Scientist: The target is a putative pre-16S rRNA nuclease from Actinomycetota, or possibly one domain of it: MRVTGVYVACDVGSVRIGVARSDRDGILAFPLDAIAAGPGAIAELGVLIAEYEAVGVIIGLPLNMDGTTGSAAQSAQAWAEQLAASVSVPIELLDERLTTVQAQRGLHDAGRTVRSSRAVIDSASAVVLLQSYLDKARKASSEHAQ

The starting antibody Fv, numbered sequentially along each chain, is: VH: QVQLQESGPGLVKPSETLSLTCTVSGFPLTNYANHWVRQAPGKGLEWLGVIKYDRSTSYNTPFTSRLTISVDTSKNQFSLKLSSVTAADTAVYYCARRSLNALAHWGQGTLVTVSS VL: EIVLTQSPDFQSVTPKEKVTITCRASQSVGLLLHWYQQKPDQSPKLLIKHASKLESGIPSRFSGSGSGTDFTLTINSLEAEDAATYYCQQNKELPLTFGQGTKLEIK

The predicted pose of the binder on its target:
Amino acid sequence: MRVTGVYVACDVGSVRIGVARSDRDGILAFPLDAIAAGPGAIAELGVLIAEYEAVGVIIGLPLNMDGTTGSAAQSAQAWAEQLAASVSVPIELLDERLTTVQAQRGLHDAGRTVRSSRAVIDSASAVVLLQSYLDKARKASSEHAQ
Amino acid sequence: QVQLQESGPGLVKPSETLSLTCTVSGFPLTNYANHWVRQAPGKGLEWLGVIKYDRSTSYNTPFTSRLTISVDTSKNQFSLKLSSVTAADTAVYYCARRSLNALAHWGQGTLVTVSS
Amino acid sequence: EIVLTQSPDFQSVTPKEKVTITCRASQSVGLLLHWYQQKPDQSPKLLIKHASKLESGIPSRFSGSGSGTDFTLTINSLEAEDAATYYCQQNKELPLTFGQGTKLEIK
């Protein structure tokens, strides 16, 4: 109930930005083609947000394992701020600390073809991020079901 | 740990230009949207305008002819100039930084009185 | 321009009571509605962002709900230090707008 509408998630890297979207009911996350990092990325994501009528964006926050902010987390935060200045939907940062291993394992388990896997591999962390967000939102809704 | 601090004259004569500076510490002001908000004594909050990471500006409609917001990245400061002030411009002026979608960081505010 | 109308304008309350403040938007703002607390002689402080997400360091007695045009801030068990003026604010579109404020006084 609390997650209705399409969400988009981003895993911000120095070369590529992994992208995922949810279904309208907030149950499953799906990969989209990664976006090249750089000057056009915000505009490209804006087009995707409009195309899917997304109601929110989740951006991974790659904190150091001790919870401190390193250069990767600073870059993701700055990118999120630029996106928030360009779009009219909620932007949230989500702590990534345990997601990268699961994303790699999930792609291997999915059994995807080698040719189609590059875009999906680049977006695997975004799918894990978004799926984690959707699962937490469903848990919170069921615990509030009174 | 972001901190914002307003500075400038507390008294401005009518018809002159009100000029304030906000100094940001803890993080560079680049890549962020920086706002000015004011509050007349006993009144609510009024958004004045924003300067974004790309230095583009947007101003609230009543102020489009009188307001200029600018940035100095070498000093990590952004500034407000409001021309042709009247007593109606007497207010506490706040600088604020947007964090994602909300104004999460505010300066302490500075009272500017417009009086002859 | 999106107008935000708060209710009530003013309320005098006793400690431990539950307080509800409403904010109505003239058109949909989705979840882009935020709540601020301003104590006397202080700057505004962000309490809740995105209608219902509690800001870090804010006591759990504060909560928010709503989407679209109708929003609610709730203080579950009022404390004396909650005497303040509360504002809602939208950033769905520019100009950013605030509600007119709700002043809470503690008896």
């Amino acid at each position: 109930m609390r997650v209705t509408g399409v969400y988009v998630a981003c895993d911000v890297g120095s070369v590529r930005i992994g992208v995922a979207r949810s279904d309208r009911d907030g149950i499953l996350a799906f990969p989209l083609d990664a976006i090249a990092a750089g000057p056009g990325a915000i505009a490209e994501l804006g087009v995707l947000i409009a195309e899917y009528e997304a109601v929110g964006v989740i951006i991974g926050l790659p904190l150091n394992m001790d919870g401190t902010t390193g250069s990767a987390a600073q870059s993701a935060q700055a990118w999120a701020e630029q996106l928030a200045a360009s779009v009219s939907v909620p932007i949230e940062l989500l702590d990534e600390r345990l997601t990268t291993v699961q994303a790699q394992r999930g792609l291997h388990d999915a059994g995807r073809t080698v040719r189609s896997s590059r875009a999906v591999i680049d977006s695997a962390s975004a799918v894990v991020l978004l799926q984690s967000y959707l699962d937490k939102a469903r848990k919170a809704s069921s615990e509030h079901a009174q | 740990q972001v901190q914002l601090q307003e500075s400038g004259p507390g008294l401005v004569k009518p018809s002159e230009t009100l000029s304030l500076t906000c100094t940001v510490s803890g993080f560079p002001l680049t890549n962020y949207a920086n706002h000015w908000v004011r509050q007349a004594p006993g009144k609510g909050l009024e958004w004045l305008g924003v300067i974004k990471y790309d230095r583009s500006t947007s101003y609230n409609t009543p102020f489009t002819s009188r307001l200029t917001i600018s940035v100095d990245t070498s000093k990590n400061q952004f500034s407000l100039k409001l021309s042709s002030v009247t007593a109606a411009d007497t207010a506490v002026y706040y600088c604020a930084r947007r964090s994602l979608n909300a104004l999460a960081h505010w300066g302490q505010g500075t009272l500017v009185t417009v009086s002859s | 321009e999106i107008v935000l109308t708060q209710s009530p304008d003013f309320q005098s309350v006793t400690p431990k009571e539950k307080v509800t403040i409403t904010c109505r938007a003239s058109q949909s703002v989705g979840l882009l509605l935020h709540w601020y607390q301003q104590k006397p002689d202080q700057s505004p402080k962000l309490l809740i962002k995105h209608a219902s997400k509690l800001e870090s360091g804010i006591p759990s007695r504060f909560s928010g709900s709503g989407s679209g045009t109708d929003f609610t801030l709730t203080i579950n068990s009022l404390e004396a230090e909650d005497a303040a003026t509360y504002y809602c604010q939208q950033n769905k579109e520019l100009p950013l707008t605030f509600g007119q404020g709700t002043k809470l006084e503690i008896k």

Colleague: All structures and binding changes here are computed predictions, unconfirmed by measurement.

Scientist: What does VH Y32I/R98W do?

Colleague: It ranks far lower than the starting design. VH Y32 originally rests against target E81, and VH R98 against target A85. The variant has no reliable pose, so its contacts are unknown. Losing the tyrosine ring or fitting a bulky indole could be costly, but the effects can't be separated.

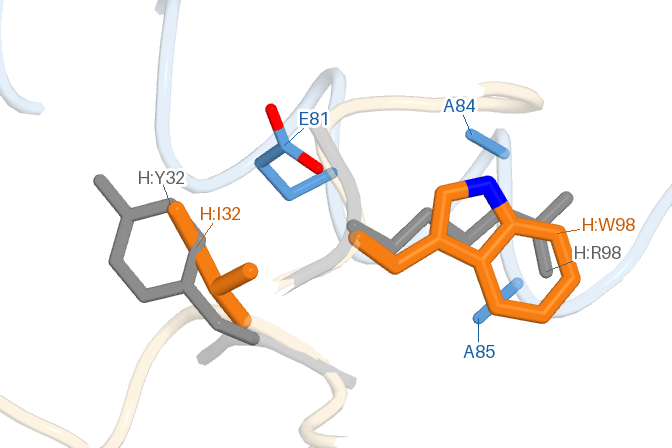
VH Y32I/R98W overlaid on the earlier pose near target E81, A84 and A85, with old side chains gray, new ones orange and target residues blue. Only one of the repeated predictions is pictured each time, with dashes for its possible hydrogen bonds; a bond that most other predictions lack is treated as absent in the text.

Scientist: And VH S99N with VL L32A?

Colleague: That comes out far behind in the prediction. VH S99 only grazes target E81, whereas VL L32 covers target loop residues S88, V89 and P90. Alanine would plausibly give up much of that packing, though the model can't place this variant and either mutation could be responsible.

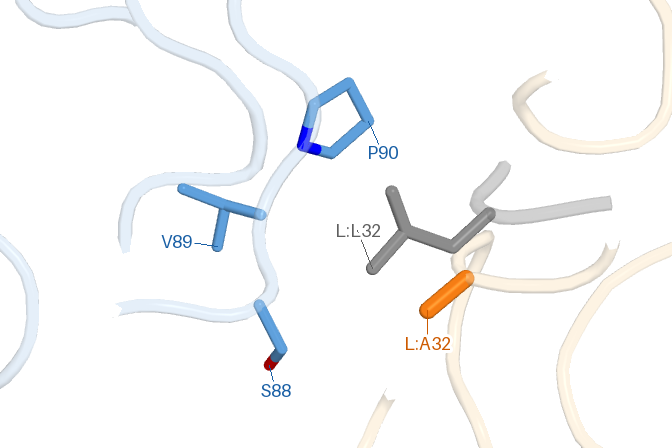
VL L32A beside target S88, V89 and P90.

Scientist: How about VH S99H/N101Y?

Colleague: It is much less likely to bind, by the model. VH N101 hydrogen-bonds to the backbone of target V89 and I91 and leans on P90. No dependable arrangement emerges afterward. Tyrosine probably can't reproduce the amide's bonds, and histidine may add crowding.

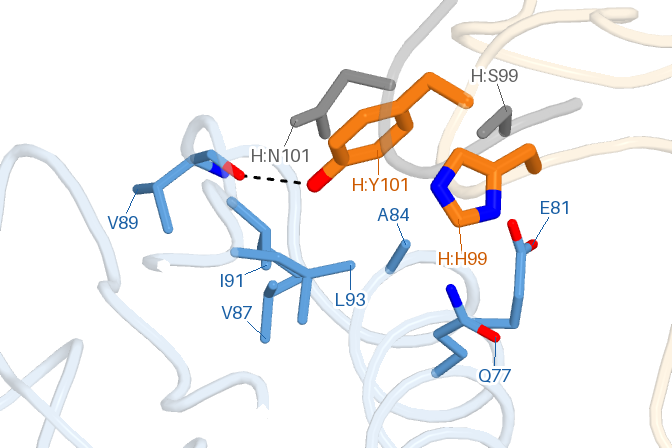
VH S99H/N101Y near target E81, A84, V89 and I91.

Scientist: What happens with VH L100I alone?

Colleague: It underperforms badly in silico. VH L100 nestles between target A80 on a helix and I91 and L93 on a strand, while its backbone hydrogen-bonds to target E81. The isoleucine variant's placement is uncertain. Since both residues are hydrophobic and equal in size, shape seems to matter, perhaps because isoleucine branches closer to the backbone.

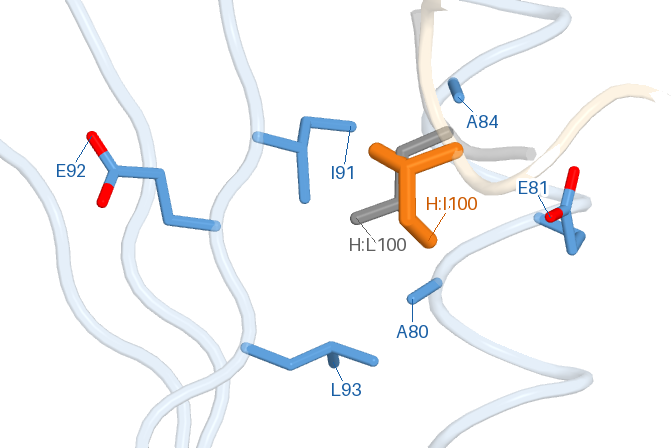
VH L100I among target A80, E81, A84, I91 and L93.

Scientist: And VH Y53R/N101Q?

Colleague: This ranks higher and becomes the running best. VH R53 lies against target Q82, as tyrosine did. VH Q101 keeps the backbone bonds to target V89 and I91 and the P90 contact, and adds packing against A84 and I91. Its extra methylene may fill space while preserving the amide's partners, though neither mutation appears alone. Elsewhere, VH L100 gains target A84, VL L31 gains target V3, and VH N31 loses target A78.

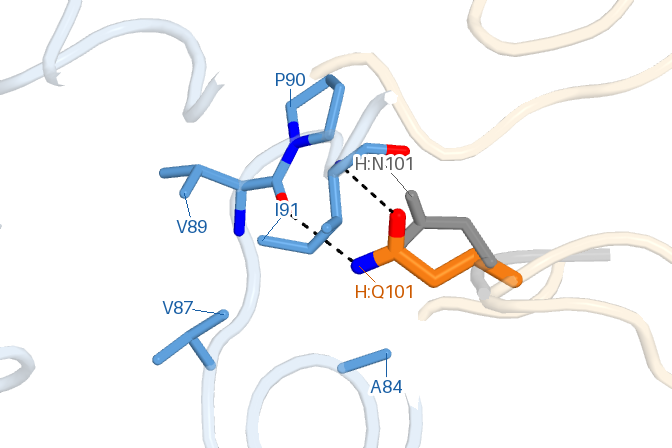
VH N101Q beside target A84, V89, P90 and I91.

Scientist: From there, what about VH Q101V with VL S52L?

Colleague: The pair is predicted to destabilize the complex greatly. VL S52 only brushes target M1, while VH Q101 bonds to the backbone of target V89 and I91. Valine's side chain can't hydrogen-bond, which is a likely explanation, but there is no trustworthy pose to check it against.

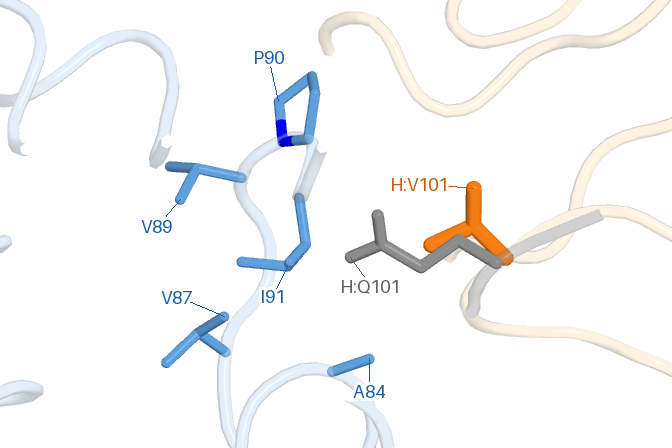
VH Q101V overlaid on the earlier pose near target A84, V89, P90 and I91.

Scientist: How does VH L100Y with VL H50F fare?

Colleague: It falls far behind the running best in the prediction. VH L100 contacts target A80, E81, A84, I91 and L93, and VL H50 sits against target P90. The new contacts can't be established. Tyrosine may be too large for leucine's niche, and replacing the polar imidazole could also contribute.

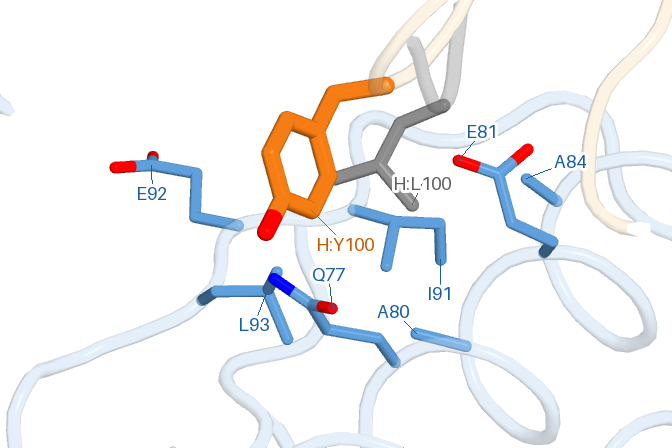
VH L100Y overlaid on the earlier pose among target A80, E81, A84, I91 and L93.

Scientist: What about VH F27L?

Colleague: It ranks about level, so the running best keeps phenylalanine. Neither side chain touches the target consistently, which may be why trading one hydrophobic residue for another matters little.

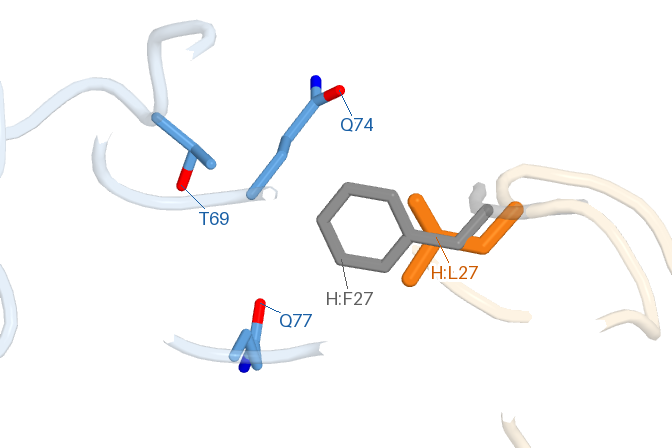
VH F27L with target T69, Q74 and Q77.

Scientist: And VH R53Y with VL L96W?

Colleague: In silico it performs much the same, and neither mutation is kept. Arginine and tyrosine at VH 53 both meet target Q82, while neither residue at VL 96 makes lasting contact. This hints that VH N101Q drove the earlier gain, although the accompanying tryptophan prevents a clean comparison.

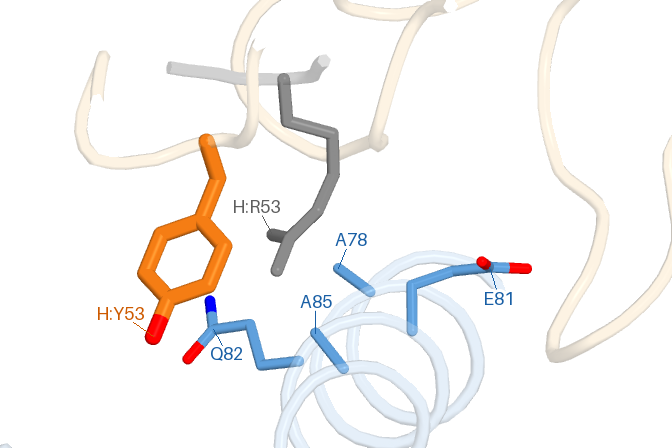
VH R53Y near target A78, E81, Q82 and A85.

Scientist: What does VH R98Q do?

Colleague: It comes out ahead in the prediction and is carried forward. In the preceding running best, VH R98 only skims target E81 and A85, and glutamine just skims E81. Those contacts don't explain the gain. A shorter, neutral side chain might help CDR-H3 settle, but that is conjecture.

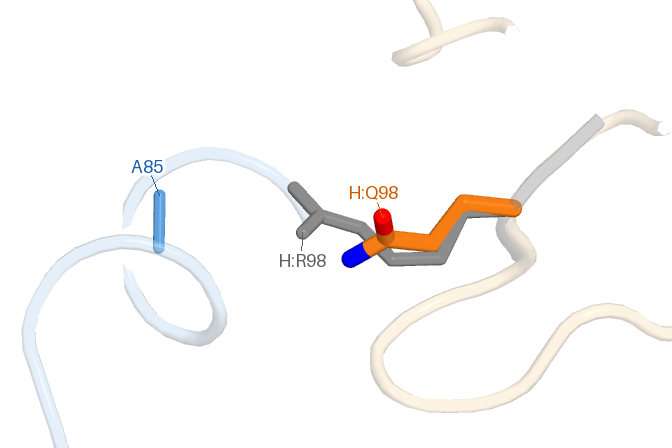
VH R98Q beside target A85.

Scientist: How about VH N34L on that background?

Colleague: The ranking is essentially unchanged, so asparagine stays. Neither residue engages the target steadily. VL K53 picks up packing against target E92, with no evident benefit.

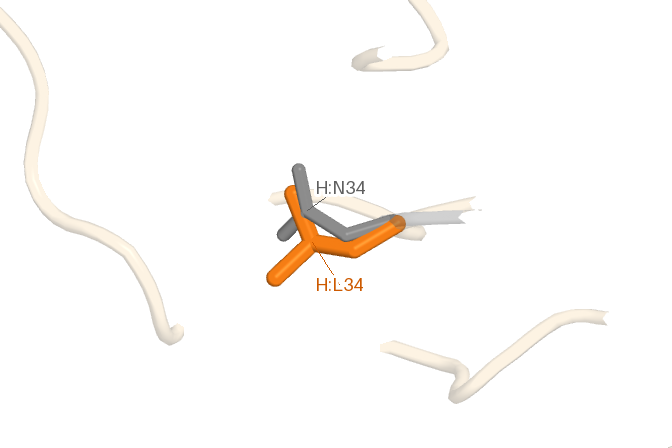
VH N34L, with no target residue close enough to draw.

Scientist: And VH K52L?

Colleague: It underperforms the running best in silico. Neither lysine nor leucine holds a target contact, so the interface offers no direct explanation. Swapping a charged residue for a hydrophobic one might affect CDR-H2 indirectly.

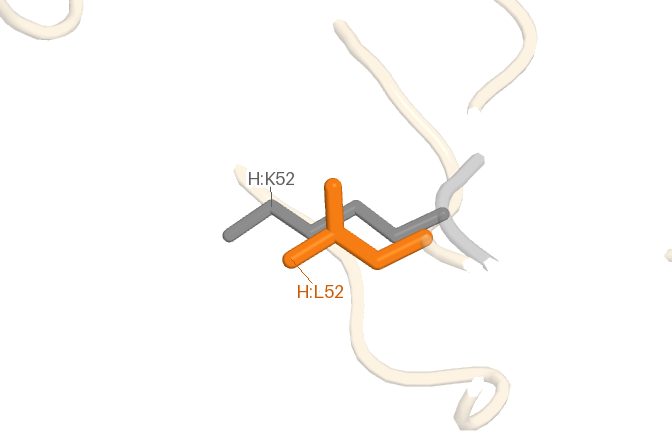
VH K52L, with no target residue within drawing range.

Scientist: What about VH L100Y with VL L32Q?

Colleague: By the model, it is far less likely to bind. VH L100 fits between the target's helix and strand, and VL L32 lies over target S88 and P90. The variant can't be positioned reliably. Tyrosine may crowd the first site, and polar glutamine may suit the proline ring less well.

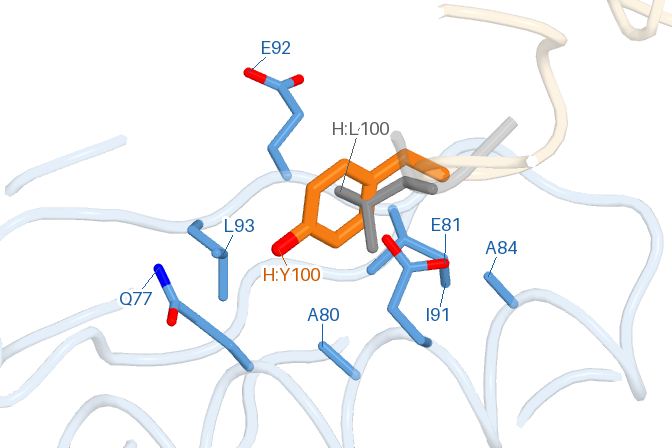
VH L100Y among target A80, E81, A84, I91 and L93.

Scientist: And VH Y32F/L100V?

Colleague: It ranks far lower, with its binding geometry unresolved. Phenylalanine removes the hydroxyl from a ring that rests on target E81. Valine is shorter than leucine and branches like isoleucine, so it probably fits poorly against target A80, I91 and L93. That agrees with VH L100I, without ruling out a cost from VH Y32F.

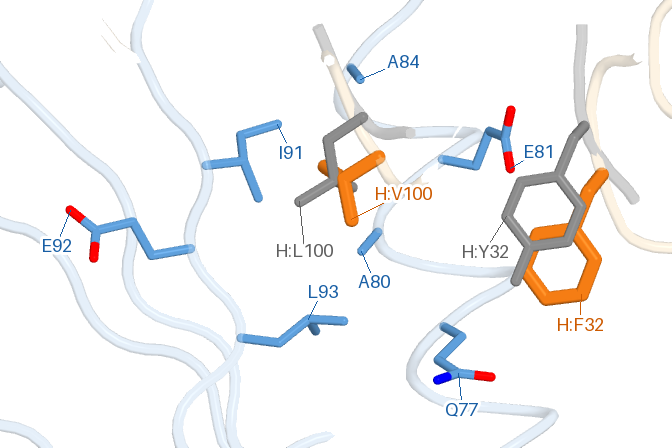
VH Y32F/L100V near target A80, E81, A84, I91 and L93.

Scientist: Which design is best overall?

Colleague: The one carrying VH Y53R/R98Q/N101Q, with VL unchanged. It ranks far higher than the start, and its predicted interface is moderately confident. Its sequence is: VH: QVQLQESGPGLVKPSETLSLTCTVSGFPLTNYANHWVRQAPGKGLEWLGVIKRDRSTSYNTPFTSRLTISVDTSKNQFSLKLSSVTAADTAVYYCARQSLQALAHWGQGTLVTVSS VL: EIVLTQSPDFQSVTPKEKVTITCRASQSVGLLLHWYQQKPDQSPKLLIKHASKLESGIPSRFSGSGSGTDFTLTINSLEAEDAATYYCQQNKELPLTFGQGTKLEIK

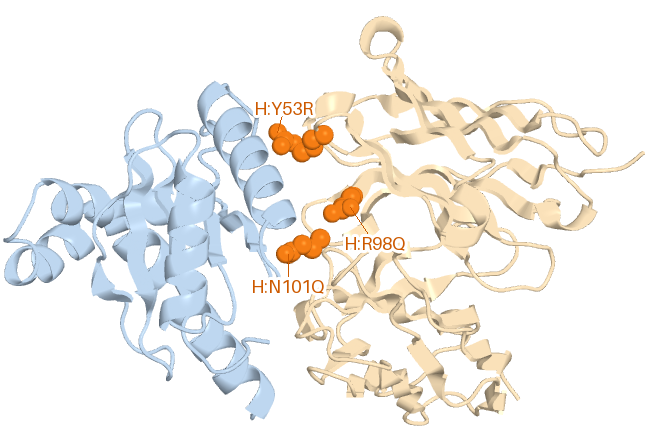
The whole final complex, with the target pale blue, the binder pale orange and the VH Y53R/R98Q/N101Q side chains as orange spheres.

Scientist: So what does this target want from a binder?

Colleague: The predictions favor leucine at VH 100, tucked among target A80, A84, I91 and L93, with its backbone bonded to E81. At VH 101 they favor an amide that reaches the backbone of target V89 and I91, probably glutamine for its extra packing. Glutamine is also preferred to arginine at VH 98.

Around that core, VH Y32 meets target E81, and either arginine or tyrosine at VH 53 seems able to cover target Q82. VL L31, L32 and H50 surround target P90, VL K92 rests on target S88, and VL K53 forms a salt bridge with target E92.

The predictions argue against VH L100I and VH K52L. Less directly, because the mutations come in pairs, they discourage valine or tyrosine at VH 100, losing the amide at VH 101, and making VL L32 smaller or polar.